Binder design against the CS domain-containing protein of Steinernema hermaphroditum

Target sequence: MDEIEIDESLPGPLGCKYDDSLTELQIQLVVPGIKEKTFTHAANTDVYIKTDSDSVTLLLTVFKMNKKASPPEKITLDKRLFQVKKFPGKILSVDYKLKKDKCVLKVKKAQSGSWANVLAMHGL

Starting binder sequence: DEEILEETRIELPDNRYLRAYAKRRKGLPVRYFASLLDRDKPSSIWTFNFQRIKSLEELVEAIESGKIVIEEDADDYVFSLAQ

In silico complex, binder last:
């Protein structure tokens, strides 16, 4: 039984901002429609994330609730796939936060170092 | 497992440039990107994927003609396709 089948032809985020430091890479993934979960607002985005020692696969599914349905059902508005098949170095973890119209990833590096040159030349 | 097939550079004001490139993952269609790089802030890089673009020449023409506009927000860059 597979965990989930990933459709690799899915579109990626509209844009990605990389902010590199010696110990961490922050990635802002622009996906219009994502809402930040707050005390007063329920989440509208399902997040699937799988990480390995030098890769990440992220699937973002933006939805709305059809509360007129019985039972209430999710209606998919958008699905976006972000994959890094191989980071420039090994990683310890990837954490995420959902903000208005974006998903912010924080990638902790296993070894300190700059990835700026690779990002400029090849992207991720 | 991913390959950059071709690329070109478009110079911008204020010590910045766009790197336009075509990238292919085996078994998938070629994808077209532009990365916005600021030589004064080399650790911060934006990258945009253009799904309706079918060649690097088309991407460069769209950028240079203003059909694709990259707009700077106070905290972020954004873009739009002018239609």
């Amino acid at each position: 039984m597979d965990e989930i089948e990933i459709d690799e032809s899915l579109p990626g985020p509209l844009g990605c901002k990389y902010d590199d430091s010696l110990t961490e890479l922050q990635i802002q993934l622009v996906v219009p429609g994502i809402k930040e979960k707050t005390f007063t607002h329920a989440a509208n985005t399902d997040v699937y994330i799988k990480t390995d020692s030098d890769s990440v696969t992220l699937l973002l599914t933006v939805f709305k609730m059809n509360k007129k349905a019985s039972p209430p059902e999710k209606i998919t508005l958008d699905k976006r796939l972000f994959q890094v098949k191989k980071f420039p170095g090994k990683i310890l973890s990837v954490d995420y936060k959902l903000k208005k119209d974006k998903c912010v990833l924080k990638v902790k590096k296993a070894q300190s170092g700059s990835w700026a040159n690779v990002l400029a030349m090849h992207g991720l | 497992d991913e390959e950059i097939l071709e690329e070109t550079r478009i110079e911008l004001p204020d010590n910045r440039y766009l790197r336009a490139y075509a990238k292919r993952r085996k078994g998938l269609p070629v994808r077209y990107f532009a990365s916005l790089l600021d030589r004064d802030k080399p650790s911060s890089i934006w990258t945009f994927n253009f799904q309706r673009i079918k060649s690097l020449e088309e991407l460069v023409e769209a950028i240079e003609s203003g059909k694709i506009v990259i707009e700077e927000d106070a905290d972020d860059y954004v873009f739009s396709l002018a239609q």

All structures here are computed models of the binder with its target, and all binding outcomes are predicted from them rather than measured.

Design 1. R31N+S44A swaps two binder strand residues: R31 hydrogen-bonds to the backbone of target L10, and S44 to target D19. Predicted affinity decreases sharply, and the starting design is kept. N31 makes no lasting contact, and A44 only grazes target K17, Y18 and D19. The shorter reach at 31 and the missing hydroxyl at 44 may both contribute.

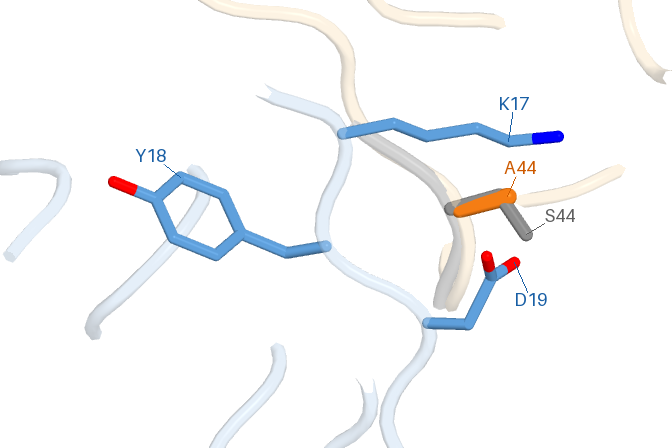
S44A near target K17, Y18 and D19, with the old side chain in gray, the new one in orange and target residues in blue. Each close-up shows one of several predicted models, with close polar atoms joined by dashes; the discussion ignores those that don't recur across predictions.

Design 2. W46E+F79V replaces the binder's W46, which rests against target C16, K17 and V30, and F79, which lies on target L14. This design is predicted to bind far more weakly than the start. E46 packs only against target K17, and V79 loses contact. Losing aromatic surface probably outweighs new hydrogen bonds from binder R19 and Q51 to the target backbone at A120 and G12.

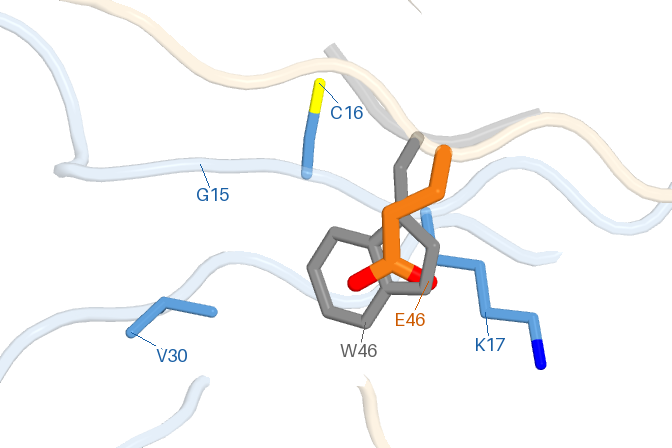
W46E with target G15, C16, K17 and V30.

Design 3. I4M+D76W changes a first-strand isoleucine lying against target H122 and a helix aspartate with no stable target contact. The pair is expected to hurt binding and is dropped. W76 reaches target V30, but M4 merely brushes target M121 and H122. The added ring may not make up for looser packing at position 4.

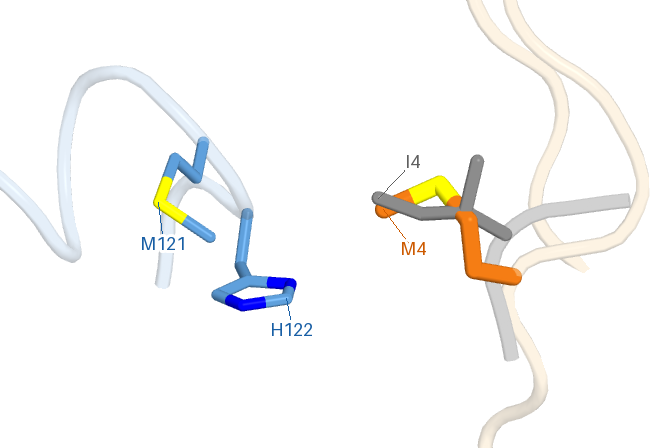
I4M beside target M121 and H122.

Design 4. In S43G+D75E, the binder's loop residue S43 starts out packed against target D20 and hydrogen-bonded to it backbone to backbone, while helix residue D75 has no regular partner. Predicted affinity increases, making this the best design so far, and both swaps carry forward. G43 keeps the backbone bond without the packing, E75 stays uninvolved, and binder K23 loses its bond to the backbone of target H122. Glycine may ease the turn into the binder's fourth strand, although neither swap is tested alone.

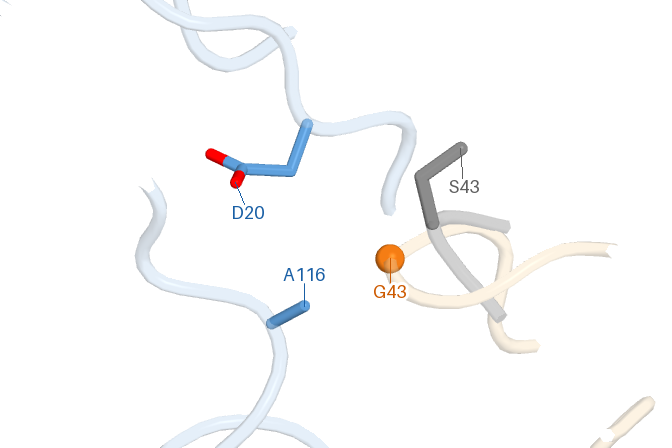
S43G with target D20 and A116.

Design 5. D1E+P42E alters binder loop residues that lightly touch target K85 and A116, respectively. Against design 4, the pair is predicted to be deleterious. E1 loses its faint contact, and E42 still skims target A116. The contacts explain little, though proline's rigidity may support the loop.

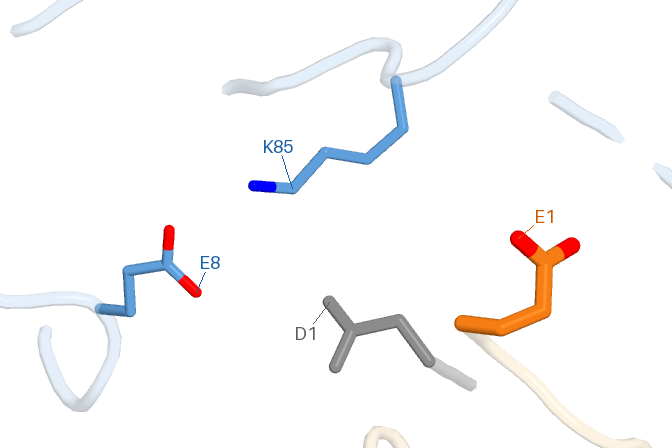
D1E with target E8 and K85.

Design 6. R25Y+T47M replaces second-strand R25, which forms a salt bridge with target E8 and a hydrogen bond with target Q83, and fourth-strand T47, whose backbone pairs with target C16. The design is predicted to bind more weakly than the best so far. M47 preserves the pairing and adds packing on target Y18, but Y25 disengages and binder Y77 leaves target V30. Losing arginine's polar contacts is a plausible cost.

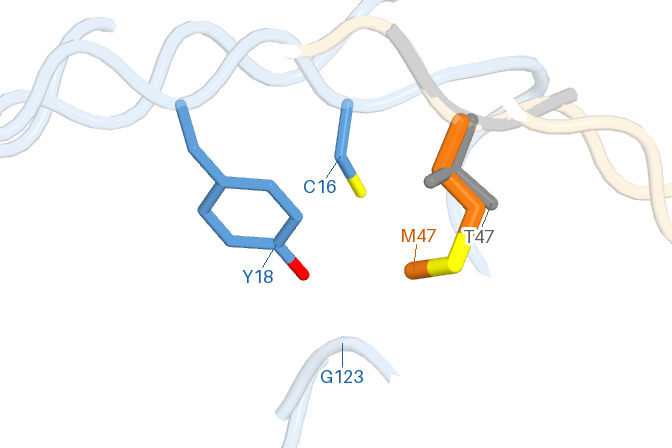
T47M near target C16, Y18 and G123.

Design 7. P42M+I45R changes the loop proline that grazes target A116 and the fourth-strand isoleucine that pairs with the backbone of target Y18 and packs against target L119 and A120. Predicted affinity decreases. M42 meets target A120, while R45 keeps the pairing, packs against target Y18 and hydrogen-bonds to it and to the L119 and A120 backbone. Binder E75 gains a salt bridge to target K102, but binder R19, E72 and Y77 lose their links to target M121, K17 and V30. The new bonds may not repay the cost of placing a charge in a largely nonpolar site.

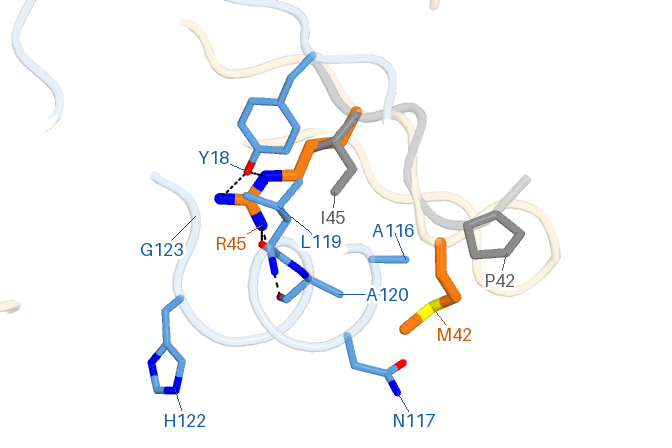
P42M+I45R among target Y18, A116, N117, L119, A120, H122 and G123.

Design 8. W46I+E72Q exchanges the tryptophan covering target C16, K17 and V30 and the loop glutamate salt-bridged to target K17. The combination is predicted to be severely damaging. I46 retains only the K17 contact and Q72 has no steady partner, although binder I45 and Y77 gain packing on target Y18 and K17. Isoleucine may be too small to stand in for the ring, but the lost salt bridge could also matter.

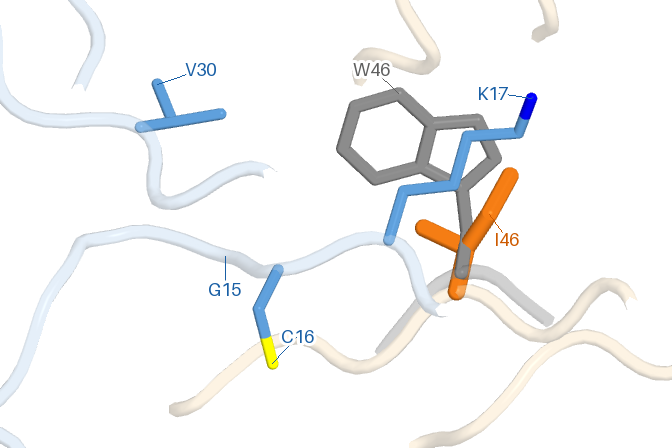
W46I with target G15, C16, K17 and V30.

Design 9. G43V+I45Y swaps the glycine bonded to the backbone of target D20 and the isoleucine resting on target L119 and A120. A large decrease in predicted affinity follows. Both positions keep their backbone pairing. Y45 packs against target Y18 and L119 and bonds to the L119 backbone, but gives up A120, and binder Y77 comes off target V30. A branched residue in the loop, a bulky ring at 45, or both may fit poorly.

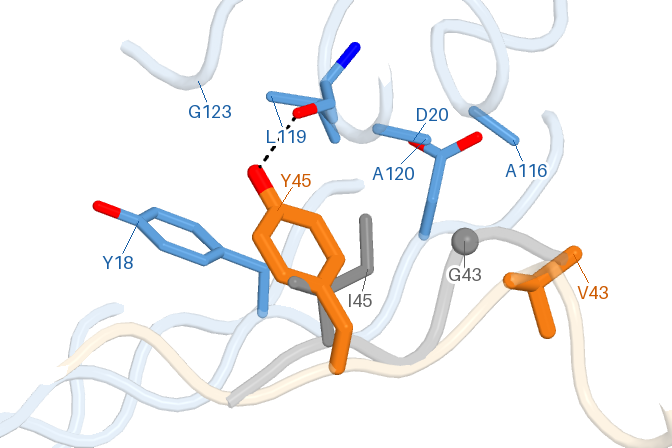
G43V+I45Y with target Y18, D20, A116, L119, A120 and G123.

Design 10. A34V+G43S changes a third-strand alanine with no lasting target contact and returns the glycine paired with target D20 to serine. These swaps are expected to hurt binding. S43 packs on target D20 again, V34 makes no steady contact, and binder Y77 loses target V30. Together with design 4, this suggests a preference for glycine, though V34 could also disturb the binder's fold.

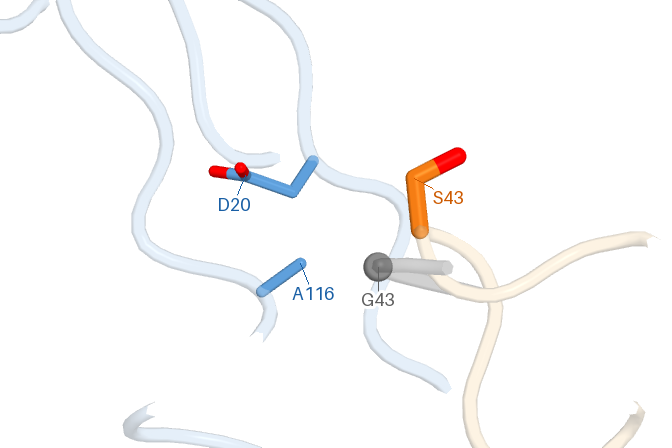
G43S beside target D20 and A116.

Design 11. R25S+Y77M replaces the arginine linked to target E8 and Q83 and the helix tyrosine lying on target V30. The result is predicted to bind much more weakly than design 4. Neither new side chain holds on to the target, and binder L28 stops packing against target S9. Giving up polar and nonpolar contacts together probably accounts for the drop.

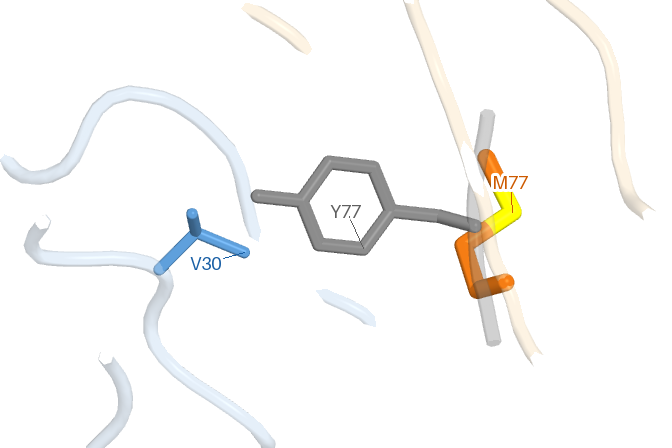
Y77M with target V30.

Design 12. G43V+E72Q alters the glycine paired with target D20 and the glutamate that bridges to target K17. Predicted affinity decreases steeply. V43 keeps the backbone bond and packs against target D20, but the salt bridge disappears, as does binder Y77's contact with target V30. Each swap has now appeared in another large loss, so their shares cannot be separated.

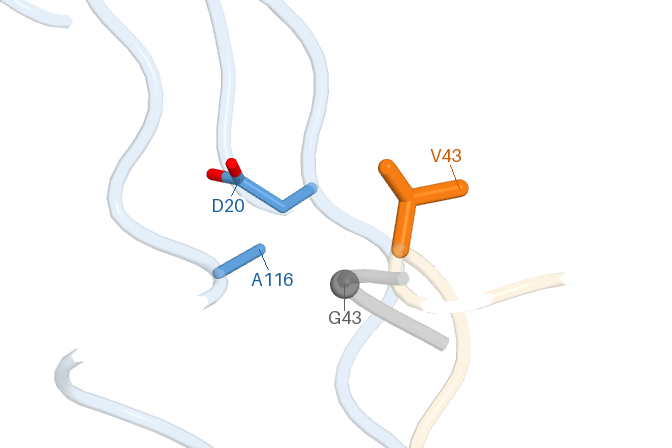
G43V near target D20 and A116.

Design 13. G43R+W46E puts charges in place of the glycine bonded to target D20 and the tryptophan spanning target C16, K17 and V30. This is predicted to be strongly deleterious. R43 keeps the backbone bond and adds packing on target D20, while E46 touches only target K17. Binder E72 and Y77 also lose their contacts. As in design 2, an acid near the target lysine seems a poor substitute for a broad ring.

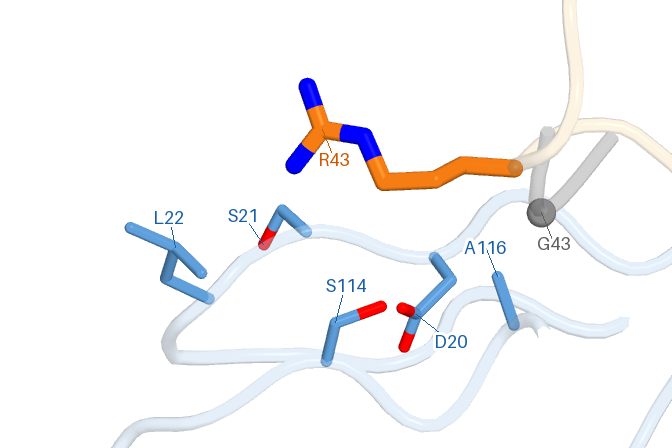
G43R with target D20, S21, L22, S114 and A116.

Design 14. G43R+I45M changes the same glycine opposite target D20, along with the isoleucine against target L119 and A120. The design is predicted to bind more weakly than the best so far. R43 gains a salt bridge to target D20 and a hydrogen bond to target S114, and M45 shifts its packing to target Y18. Those gains apparently do not cover the lost L119 and A120 packing and the lost contacts of binder E72 and Y77.

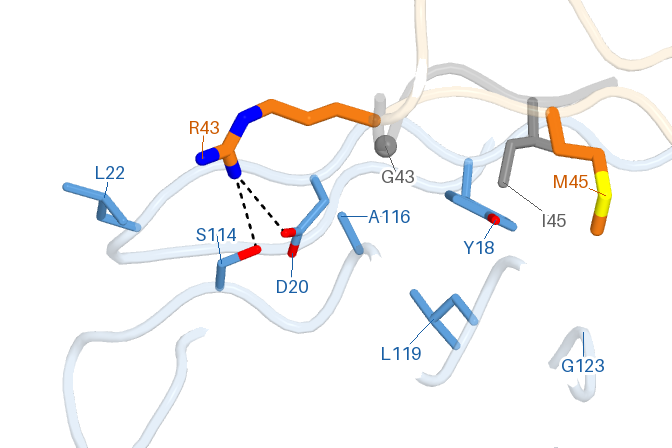
G43R+I45M among target Y18, D20, L22, S114, A116, L119 and G123.

Design 15. R25N+E72W swaps the binder's R25, partnered with target E8 and Q83, and E72, salt-bridged to target K17. The pair is predicted to be damaging. W72 lies against target K17, and N25 makes no stable contact. Like tyrosine and serine, asparagine lacks arginine's charge and flexible reach, which may be what this site needs.

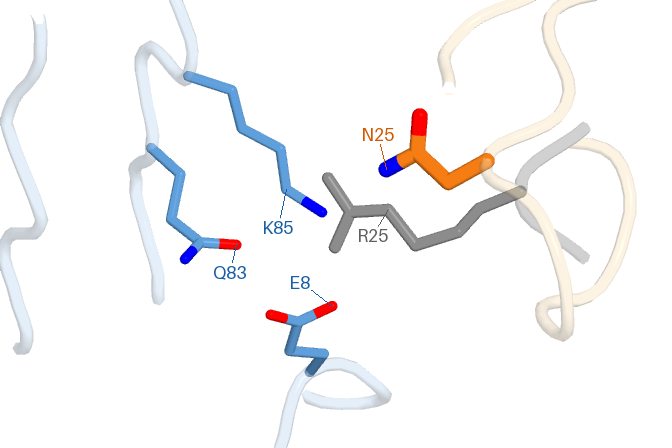
R25N with target E8, Q83 and K85.

Design 16. W46Y+N49A changes two fourth-strand residues: the tryptophan on target C16, K17 and V30, and the asparagine whose backbone pairs with target L14. The swaps are expected to hurt binding greatly. A49 keeps its pairing. Y46 packs against and hydrogen-bonds to target K17 but no longer covers C16 or V30, and binder E72 loses its salt bridge. The smaller ring is the likelier cause, since every replacement at 46 has shed the same packing.

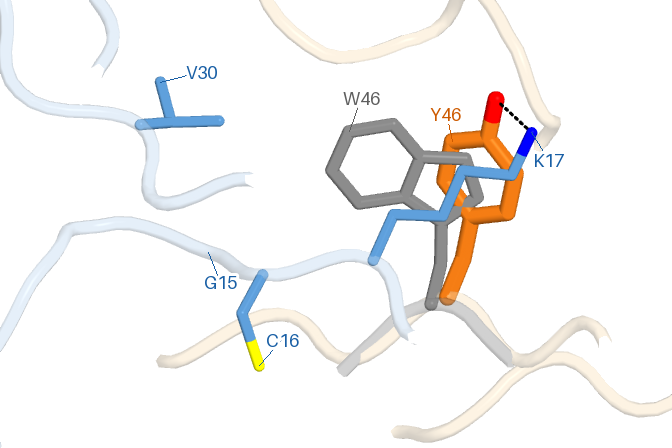
W46Y beside target G15, C16, K17 and V30.

Design 17. K23E+N49Q replaces a second-strand lysine that skims target H122 and L124 and the asparagine paired with target L14. The change is predicted to be neutral, so design 4 remains the best design so far. E23 loses contact, Q49 only grazes target G12, P13 and L14, and binder R25 trades its bond to target Q83 for one to the backbone of target E8. The pairing at this end of the strand may be dispensable, or its loss may be offset.

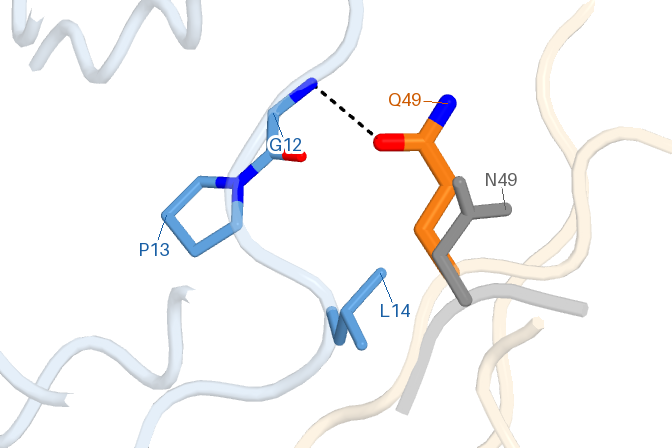
N49Q with target G12, P13 and L14.

Design 18. R19K+N49A swaps the second-strand arginine that hydrogen-bonds to the backbone of target M121 and the asparagine paired with target L14. The design is predicted to bind more tightly than design 4, and both swaps are kept. K19 bonds to the backbone of target A120 as well as M121, and A49 preserves the pairing. Target H122 gains packing from binder I4 and hydrogen bonds from binder E7 and Y21, while binder I45 loses target A120. Lysine may let the sheet settle closer around target H122, though its effect is not isolated from that of A49.

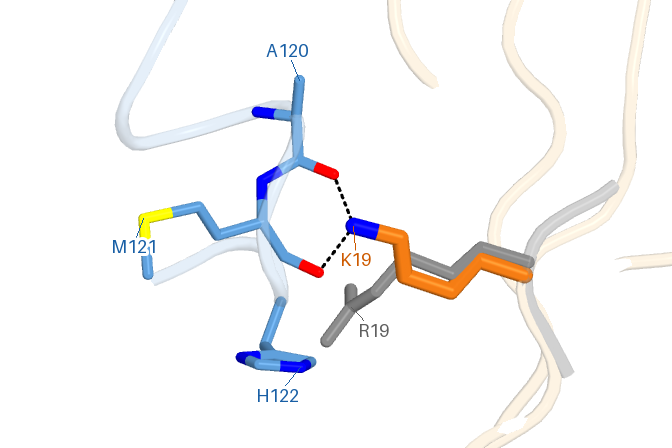
R19K near target A120, M121 and H122.

The best design overall is design 18, which carries R19K+S43G+N49A+D75E and is predicted to bind far more tightly than the start. Its interface is modelled with confidence.

Final binder sequence: DEEILEETRIELPDNRYLKAYAKRRKGLPVRYFASLLDRDKPGSIWTFAFQRIKSLEELVEAIESGKIVIEEDAEDYVFSLAQ

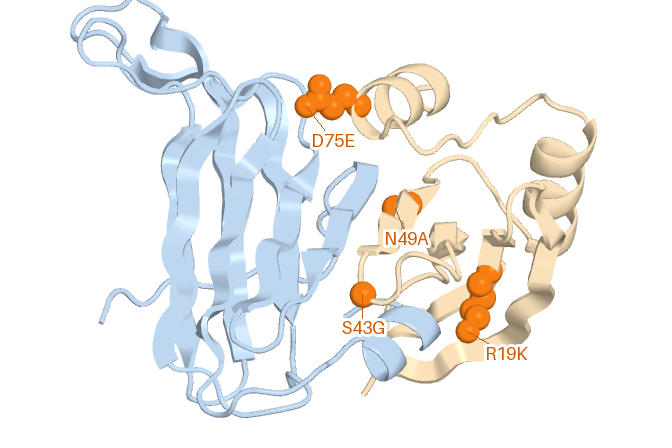
The final complex, with the target in pale blue, the binder in pale orange and side chains that differ from the start as orange spheres.

The predictions favor a binder whose residues 43 to 49 run alongside the target strand from D20 to L14, joined backbone to backbone. Because swaps come in pairs, preferences at single positions are inferences. The clearest is tryptophan at binder position 46, covering target C16, K17 and V30. Position 45 favors nonpolar isoleucine against target L119, position 43 favors glycine, and position 44 appears to suit a small hydroxyl that bonds to target D19. Alanine suffices at 49, where the contact is through the backbone.

Around that strand, the models favor long, basic binder side chains: R25 for target E8 and Q83, R31 for the backbone of target S9 and L10, and K19 for the backbone of target A120 and M121. Binder I4, E7 and Y21 surround target H122, while binder L28 packs against target E8 and S9, and binder L37 against target A120.

The predictions argue against glutamate, isoleucine or tyrosine at binder position 46, arginine, tyrosine or methionine at 45, serine, valine or arginine at 43, and uncharged replacements at 25. Binder E72 and Y77 are not among the final design's main contacts, but every design that replaces either has lower predicted affinity. Extra hydrogen bonds or salt bridges are not expected to help when they come at the expense of the central strand's nonpolar packing.